# Mutating a helical minibinder against SarZ

How does a small protein hold on to a surface where oily side chains sit right beside charged ones? It has to cover the nonpolar patches without burying a charge that lacks a partner. That is the problem posed by this site on SarZ, a helix-turn-helix transcriptional regulator from Glutamicibacter. All structures and outcomes here are computed, and none rests on a binding measurement.

Target sequence: MVCFSLYSASRATNRAYAELLAPWQLTYTQYLVLVVLWNEGSKPVREIGDMLQLDSGTLSPLLRRLESKDYIQRQRSESDTRVVNVVLTQQGTELRNDLAHIPEQIACGTGLPDIESAKALVNSLHLITETMQTLPLADRQIPTAPMNVHP

Starting binder, 83 residues: GLKEFIEYYKKLVRKNSKKISVKDQFILFLALAIIEKTGDPKKGLEIVKKVLKELKLSPATKRIFYSMLAALKLLVKEEEKNQ

The two are predicted to dock like this:
């Protein structure tokens, strides 16, 4: 039941974020980009993709929408014009205050009974993520049927 | 009492949201939610001690948790006085 539990928790969490972000017309993934920038400042597009595990096909349209809302700007690096940095605008920086209730609502919504339970859950989720990402799907051996199996 | 404690620290975290990482905000609000659910300042005191011992926190976040610790110690004394 572990995989179904992950699916169910993810669906419920995504629904909660969608409801909380709807007044600002933001998706959860758009919010995660903003969180990275609020916490760490200006970042190259590639680093944002790596941190959020998003490919360029997903990330590029997402950044265009954030830029069209005037929450970010994309700027070429002066030191290396092949590097595009994502920078918060003043409006994007101020948005942090408008969304300050989101960490509170999500924390309350977890229902976790203690800090130890929270730590154990995060560790288990990290392990599942790492193990599934390194599963050797491309090099999977062709199974052989047991010669003596009977119906 | 404990209800006023919870509301005070929730407001403090929201007011200082630009000075606290989103990760540390989540930790603060999670701790407050757990404390509120217990309804017991003694359990709240233990929760804050455990967070300070076991989690990596910015100096700004640590100062808030130490403030919470001091406030909870006073609430525990008040509760014992009223037994």
């Amino acid at each position: 039941m572990v995989c179904f539990s992950l699916y169910s928790a993810s669906r419920a969490t995504n629904r909660a974020y969608a409801e909380l972000l709807a007044p600002w017309q933001l998706t959860y993934t758009q919010y995660l980009v903003l969180v990275v920038l609020w916490n760490e400042g200006s970042k190259p597009v590639r680093e944002i993709g790596d941190m959020l595990q998003l490919d360029s096909g997903t990330l590029s349209p997402l950044l265009r929408r954030l830029e069209s809302k005037d929450y970010i700007q994309r700027q070429r690096s002066e030191s290396d014009t092949r590097v595009v940095n994502v920078v918060l605008t003043q409006q994007g920086t101020e948005l942090r205050n408008d969304l300050a209730h989101i960490p509170e609502q999500i924390a309350c919504g977890t229902g976790l009974p203690d800090i130890e339970s929270a730590k154990a859950l995060v560790n288990s989720l990290h392990l599942i993520t790492e193990t599934m990402q390194t599963l050797p799907l491309a090099d999977r051996q062709i199974p052989t049927a047991p010669m003596n199996v009977h119906p | 009492g404990l209800k006023e404690f919870i509301e005070y620290y929730k407001k403090l975290v929201r007011k200082n949201s630009k000075k606290i990482s989103v990760k540390d905000q989540f930790i603060l609000f999670l701790a407050l939610a757990i404390i509120e659910k217990t309804g017991d300042p003694k359990k709240g005191l233990e929760i804050v001690k455990k967070v300070l011992k076991e989690l990596k926190l910015s100096p700004a976040t640590k100062r808030i948790f130490y403030s919470m610790l001091a406030a909870l110690k006073l609430l525990v004394k008040e509760e014992e006085k009223n037994q």

The binder's second helix lies along the target from Pro103 to Ile115. Its first helix reaches target Arg96, Asn97 and Glu104, while its third meets Ile115, Glu116 and Lys119. Every mutation is made in the binder, on the running best, which is initially the starting design.

## Trial 1: tryptophan in place of Leu30, arginine in place of Ile34

Both positions are on the second helix. Leu30 grazes target Ala107, Thr110, Leu112 and Ala118, and Ile34 rests on Pro113, Asp114 and Ile115. Our model suggests that the pair hinders recognition of the target. No reliable complex emerges, so the new contacts are unknown. Extra bulk and charge may both fit poorly on this largely nonpolar patch.

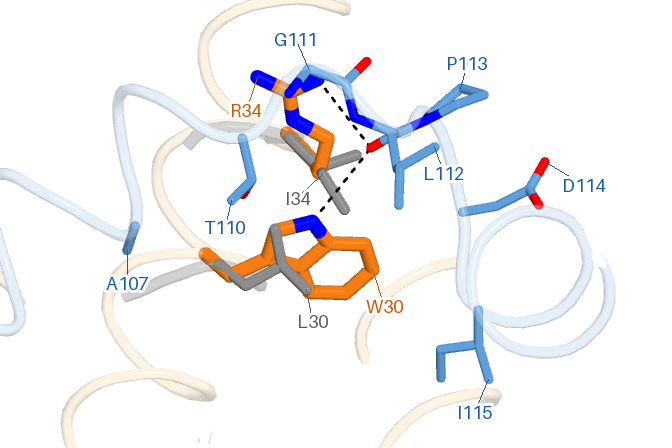
Trp30 and Arg34 near target Ala107, Leu112 and Ile115, with old side chains gray, new ones orange and target residues blue. Here and below, any dashes link polar atoms that lie close in one sampled model; the text goes by what most predictions agree on, which may be fewer bonds.

## Trial 2: valine in place of Phe29

Phe29, also on the second helix, lies against target Pro103 and Glu104. What is modeled here is a single mutation, and it appears to impair binding severely. The binder's placement becomes uncertain. Valine probably cannot reach the surface the ring covers, and its branched shape is less favorable in a helix.

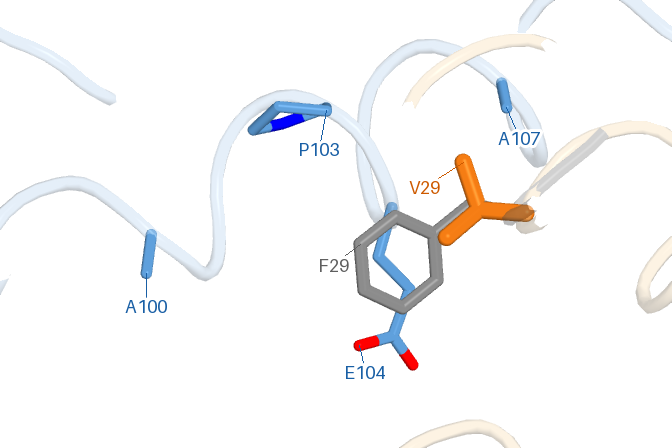
Valine in place of Phe29, near target Pro103 and Glu104.

## Trial 3: phenylalanine in place of Lys18, valine in place of Ile34

Lys18, on the first helix, leans on target Asn97, while Ile34 covers Pro113 through Ile115. The predicted outcome for target engagement is a large loss, with no dependable docking. Valine may be too short, or phenylalanine ill-suited to polar surroundings, but the two effects cannot be separated.

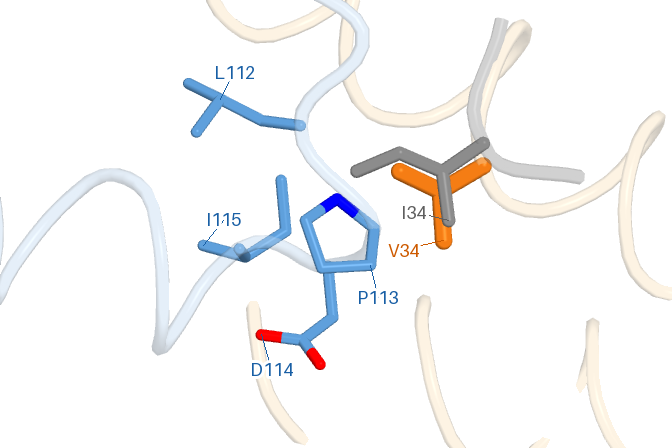
Valine in place of Ile34, near target Pro113, Asp114 and Ile115.

## Trial 4: glutamate in place of Phe26, alanine in place of Ile34

Phe26, on the second helix, covers target Ile106, Ala107 and Thr110, and Ile34 covers the loop beyond them. In the prediction, the binder bearing both mutations falls far below the running best and finds no clear position. Removing two hydrophobic contacts while putting a charge against one patch is a plausible cause.

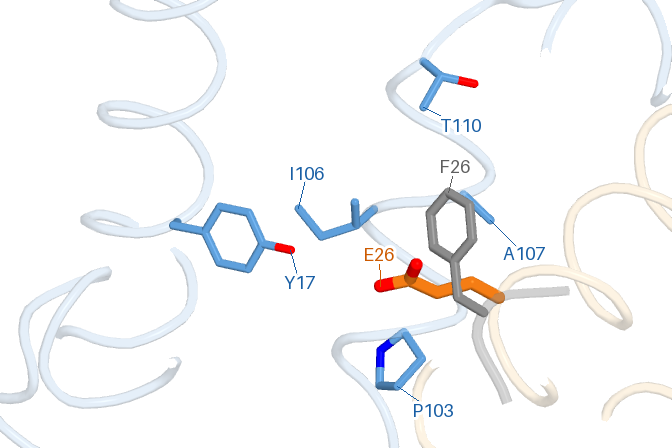
Glutamate in place of Phe26, near target Ile106, Ala107 and Thr110.

## Trial 5: glutamine in place of Phe29, tyrosine in place of Leu30

Phe29 contacts target Pro103 and Glu104, and Leu30 lightly brushes the area around Leu112. What this pair does to predicted binding is weaken it. The model cannot settle on a complex. Glutamine gives up the aromatic face and tyrosine may crowd its neighbors, so either could be responsible.

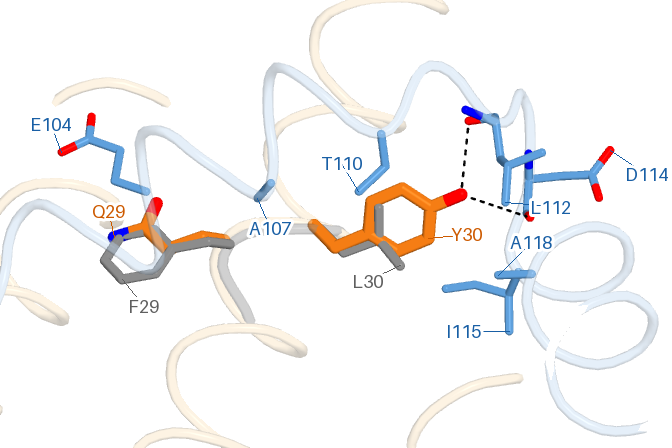
Gln29 and Tyr30 near target Glu104, Ala107 and Leu112.

## Trial 6: histidine in place of Phe26, glutamine in place of Lys50

Phe26 sits on target Ile106, Ala107 and Thr110. Lys50, on the third helix, lies against target Glu116 and forms a salt bridge with it. If both mutations are introduced, binding is expected to stay about the same. His26 touches Pro103 and Ile106, while Gln50 meets Ile115 and hydrogen-bonds to Glu116. Both may be harmless, or their effects may cancel.

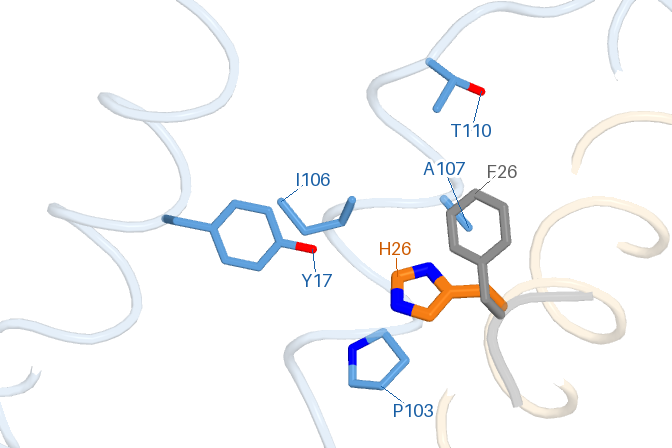
Histidine in place of Phe26, near target Pro103, Ile106 and Ala107.

## Trial 7: threonine in place of Ser21, asparagine in place of Ile34

Ser21, in a loop, only skims target Asn39 and Arg96, whereas Ile34 rests on Pro113 through Ile115. Our model suggests that the pair greatly hinders recognition, leaving no trustworthy arrangement. Polar asparagine is the likelier culprit, since every variant that replaces Ile34 has lost ground, though always with a second mutation present.

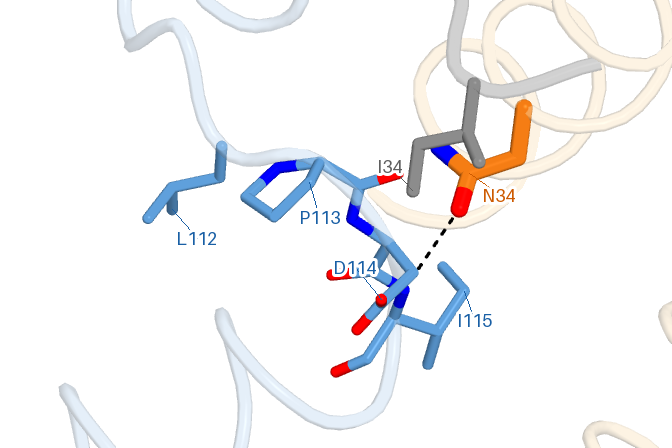
Asparagine in place of Ile34, near target Pro113, Asp114 and Ile115.

## Trial 8: serine in place of Val51, aspartate in place of Glu54

On the third helix, Val51 touches target Ile115. Glu54 pairs with target Lys119 but sits near the like-charged Glu116. Modeled together, the mutations appear to leave binding unaffected. Ser51 hardly reaches Ile115, but binder Leu55 now contacts it, perhaps compensating. Asp54 hydrogen-bonds to Lys119 through the backbone and remains close to Glu116.

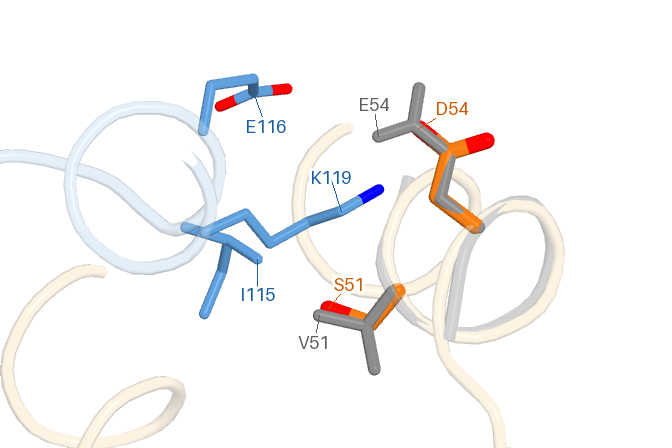
Ser51 and Asp54 near target Ile115, Glu116 and Lys119.

## Trial 9: glutamine in place of Lys50

This time Lys50, the salt-bridge partner of target Glu116, changes alone. The predicted outcome for engagement is an improvement, and Gln50 is carried forward. It hydrogen-bonds to Glu116 and adds contact with Ile115. An exposed salt bridge is often worth little, so a neutral side chain serving both neighbors may be the better fit. By inference, His26 offset this gain in trial 6.

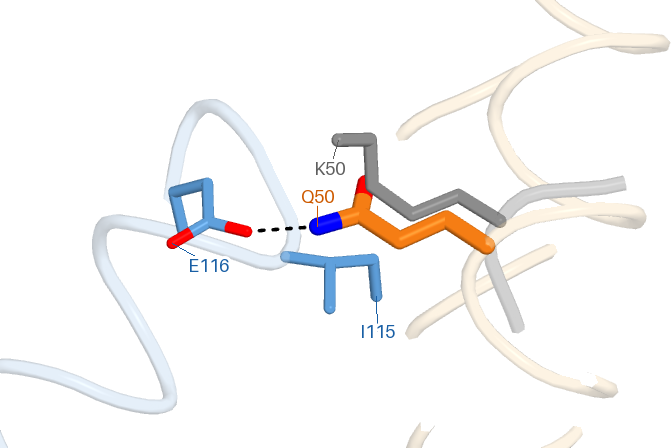
Glutamine in place of Lys50, near target Ile115 and Glu116.

## Trial 10: glutamine in place of Lys18, tyrosine in place of Glu54

In the running best, Lys18 forms a salt bridge with target Glu94, and Glu54 forms one with Lys119 while lying close to Glu116. The binder bearing these mutations is predicted to underperform the running best. Gln18 touches and hydrogen-bonds to Asn97, and Tyr54 lies on Glu116 and Lys119. These contacts may not repay the lost charge pairs.

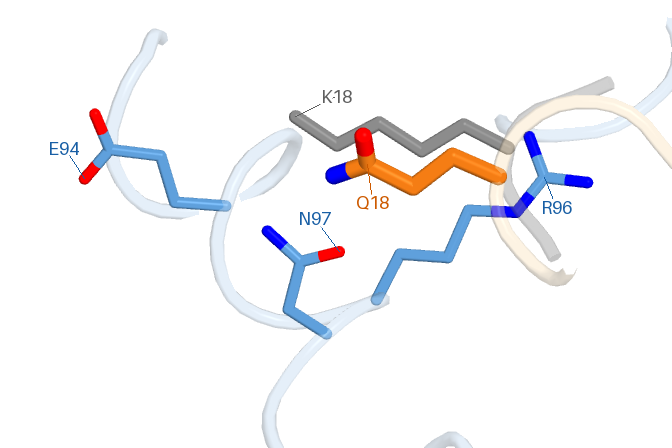
Glutamine in place of Lys18, near target Glu94, Arg96 and Asn97.

## Trial 11: arginine in place of Phe26, glutamate in place of Ile47

Phe26 covers target Ile106, Ala107 and Thr110, while Ile47, on the third helix, just brushes Ile115. What these mutations do to computed binding is weaken it sharply, and no credible complex remains. Together with trial 4, this suggests that the patch under Phe26 dislikes either charge, although Glu47 could also contribute.

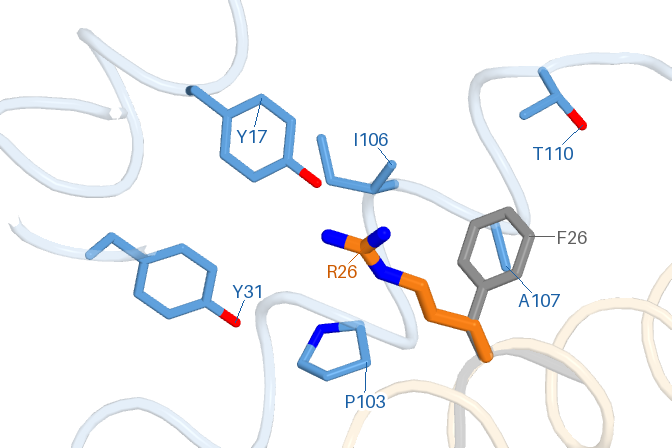
Arginine in place of Phe26, laid onto the earlier design's pose near target Ile106, Ala107 and Thr110.

## Trial 12: serine in place of Gln50

Gln50 touches target Ile115 and hydrogen-bonds to Glu116. If serine is introduced, binding is predicted to weaken. Ser50 makes only glancing contact with Ile115 and loses the hydrogen bond. Binder Ile34 also slips off Ile115 as Leu55 moves onto it. Polarity alone seems insufficient here without glutamine's reach.

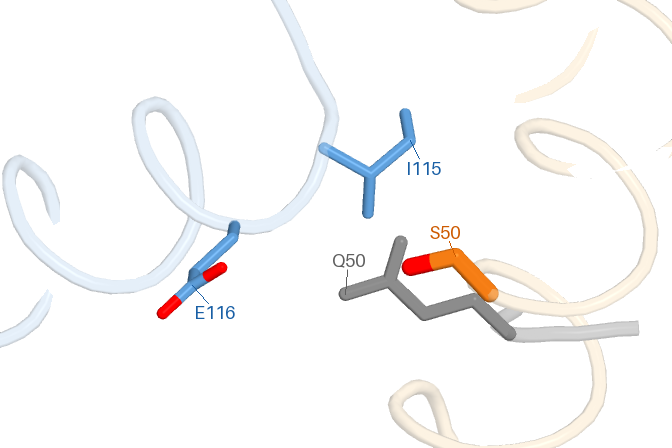
Serine in place of Gln50, near target Ile115 and Glu116.

## Trial 13: histidine in place of Ser17, alanine in place of Val51

Ser17, on the first helix, now only grazes target Arg96, Asn97 and Ala100, and Val51 contacts Ile115. Our model suggests that the pair has little effect on recognition. His17 lies on Asn97 and Ala100 and hydrogen-bonds to Asn97. Ala51 loses touch with the target, and binder Leu55 replaces Ile34 against Ile115. A gain at one end may balance a loss at the other.

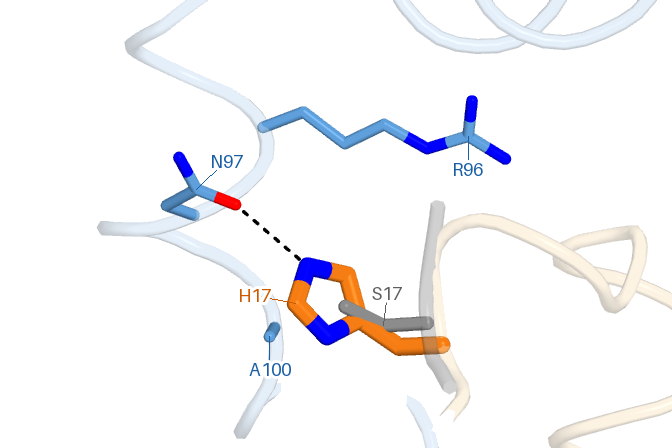
Histidine in place of Ser17, near target Arg96, Asn97 and Ala100.

## Trial 14: tyrosine in place of Glu54, phenylalanine in place of Leu55

Glu54 sits between the attraction of target Lys119 and the repulsion of Glu116. Leu55, in the following loop, has no steady contact. What is modeled here appears to enhance binding, and both mutations join Gln50 in the running best.

Tyr54 lies on Glu116 and Lys119 and hydrogen-bonds to Glu116. Phe55 covers Ile115 and Lys119, and binder Ile47 also settles onto Ile115. The rings probably exploit the nonpolar stems of the charged residues. Tyr54 was also part of the loss in trial 10, so it cannot take sole credit.

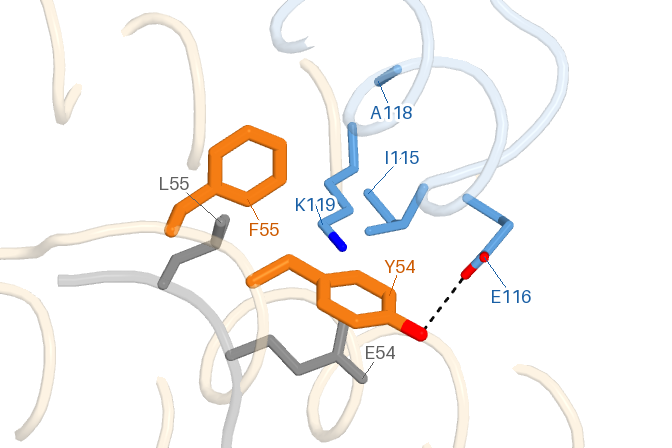
Tyr54 and Phe55 near target Ile115, Glu116 and Lys119.

## Trial 15: lysine in place of Tyr54

Tyr54 spans target Glu116 and Lys119, with a hydrogen bond to the glutamate. The predicted outcome for engagement is a loss. Lys54 touches Glu116, forms a salt bridge with it and makes a backbone hydrogen bond to Lys119, while binder Lys18 loses its pairing with Glu94. Beside Phe55, a ring covering both neighbors seems worth more than a charge matched to one.

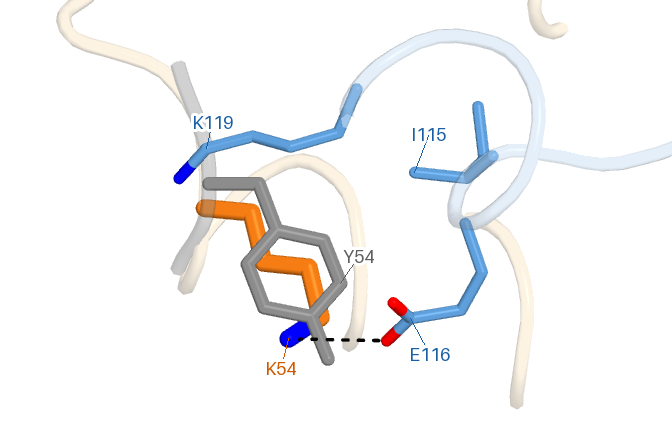
Lysine in place of Tyr54, near target Glu116 and Lys119.

## Trial 16: phenylalanine in place of Ile20 and of Ala31

Ile20, in a loop, makes a backbone hydrogen bond to target Arg96. Ala31, on the second helix, scarcely reaches Ile115. The binder bearing both rings is predicted to do far worse than the running best. Phe20 keeps the backbone bond and Phe31 contacts Ile115, but Ile34 leaves Ile115, and Lys18 loses its bonds to Glu94 and Arg96. The added bulk may disturb the binder's own packing.

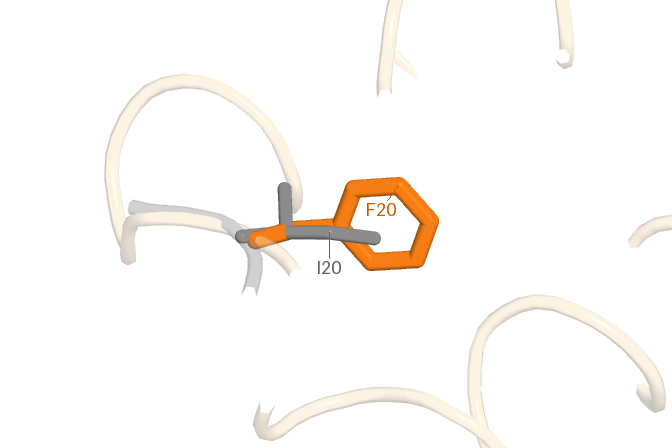
Phenylalanine in place of Ile20, with no target residue close enough to be drawn.

## Trial 17: arginine in place of Lys18 and of Lys37

Lys18 pairs with target Glu94, touches Asn97 and makes a backbone hydrogen bond to Arg96. Lys37, on the second helix, has no lasting contact. What these swaps do to predicted binding is leave it about as is. Arg18 keeps Arg96 and Asn97 but drops Glu94, and Arg37 hydrogen-bonds to the backbone of Leu112. Trading one polar contact for another apparently gains little.

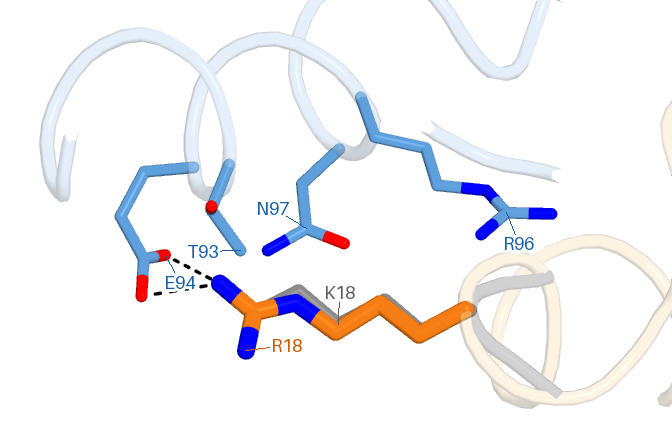
Arginine in place of Lys18, near target Glu94, Arg96 and Asn97.

## Trial 18: histidine in place of Ser17, serine in place of Ile47

Ser17 skims target Arg96 and Ala100, and Ile47 rests on Ile115. If both mutations are introduced, binding is predicted to improve greatly, and both are kept. His17 lies against Arg96, Asn97 and Ala100 and hydrogen-bonds to Asn97. Ser47 retains only faint contact with Ile115, and binder Lys18 loses its salt bridge to Glu94.

The contacts point to histidine, whose ring can both pack and hydrogen-bond. However, it gave no net gain alongside Ala51 in trial 13, and neither mutation is tested alone.

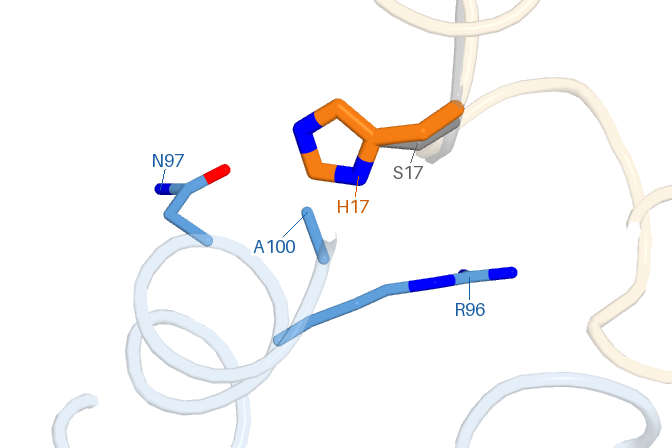
Histidine in place of Ser17, near target Arg96, Asn97 and Ala100.

## The final design

The overall best carries His17, Ser47, Gln50, Tyr54 and Phe55. It is predicted to bind far better than the start, with a confidently modeled interface.

Final sequence: GLKEFIEYYKKLVRKNHKKISVKDQFILFLALAIIEKTGDPKKGLESVKQVLKYFKLSPATKRIFYSMLAALKLLVKEEEKNQ

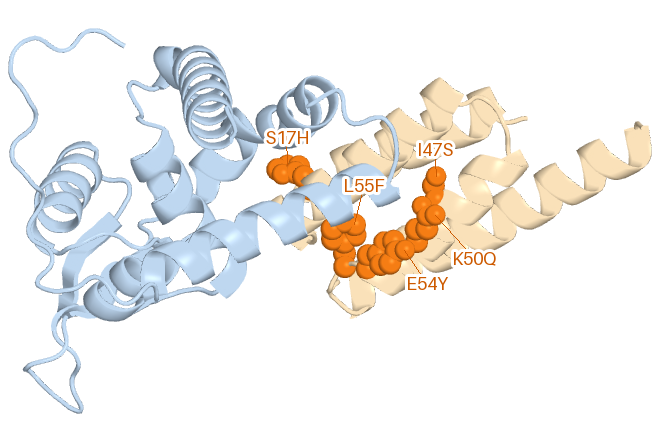
The final complex, with the target pale blue, the binder pale orange and side chains that differ from the start as orange spheres.

## What this target wants from a binder

The predictions favor a hydrophobic center on the binder's second helix: Phe26 on target Ile106, Ala107 and Thr110, Phe29 against Glu104, Leu30 on Leu112, and Ile34 across Pro113 to Ile115. The evidence is cleanest for Phe29, the only one of these mutated alone. Binder Val22, Gln25 and Arg14 also contact target Val35, Pro103 and Glu104, respectively, but are untested.

At the edges, the predictions favor side chains that combine packing with hydrogen bonding: glutamine at 50 and tyrosine at 54 for target Glu116, and probably histidine at 17 for Asn97. Phe55 adds cover over target Lys119, while binder positions 47 and 51 seem able to accept serine.

The modeled losses argue against charge at 26, small or polar replacements at 29 and 34, large rings at 30, and rings at 20 and 31 together. They also warn against chasing salt bridges, since lysine pairs with target Glu116 from either 50 or 54, yet each time a well-fitting neutral residue is predicted to do better.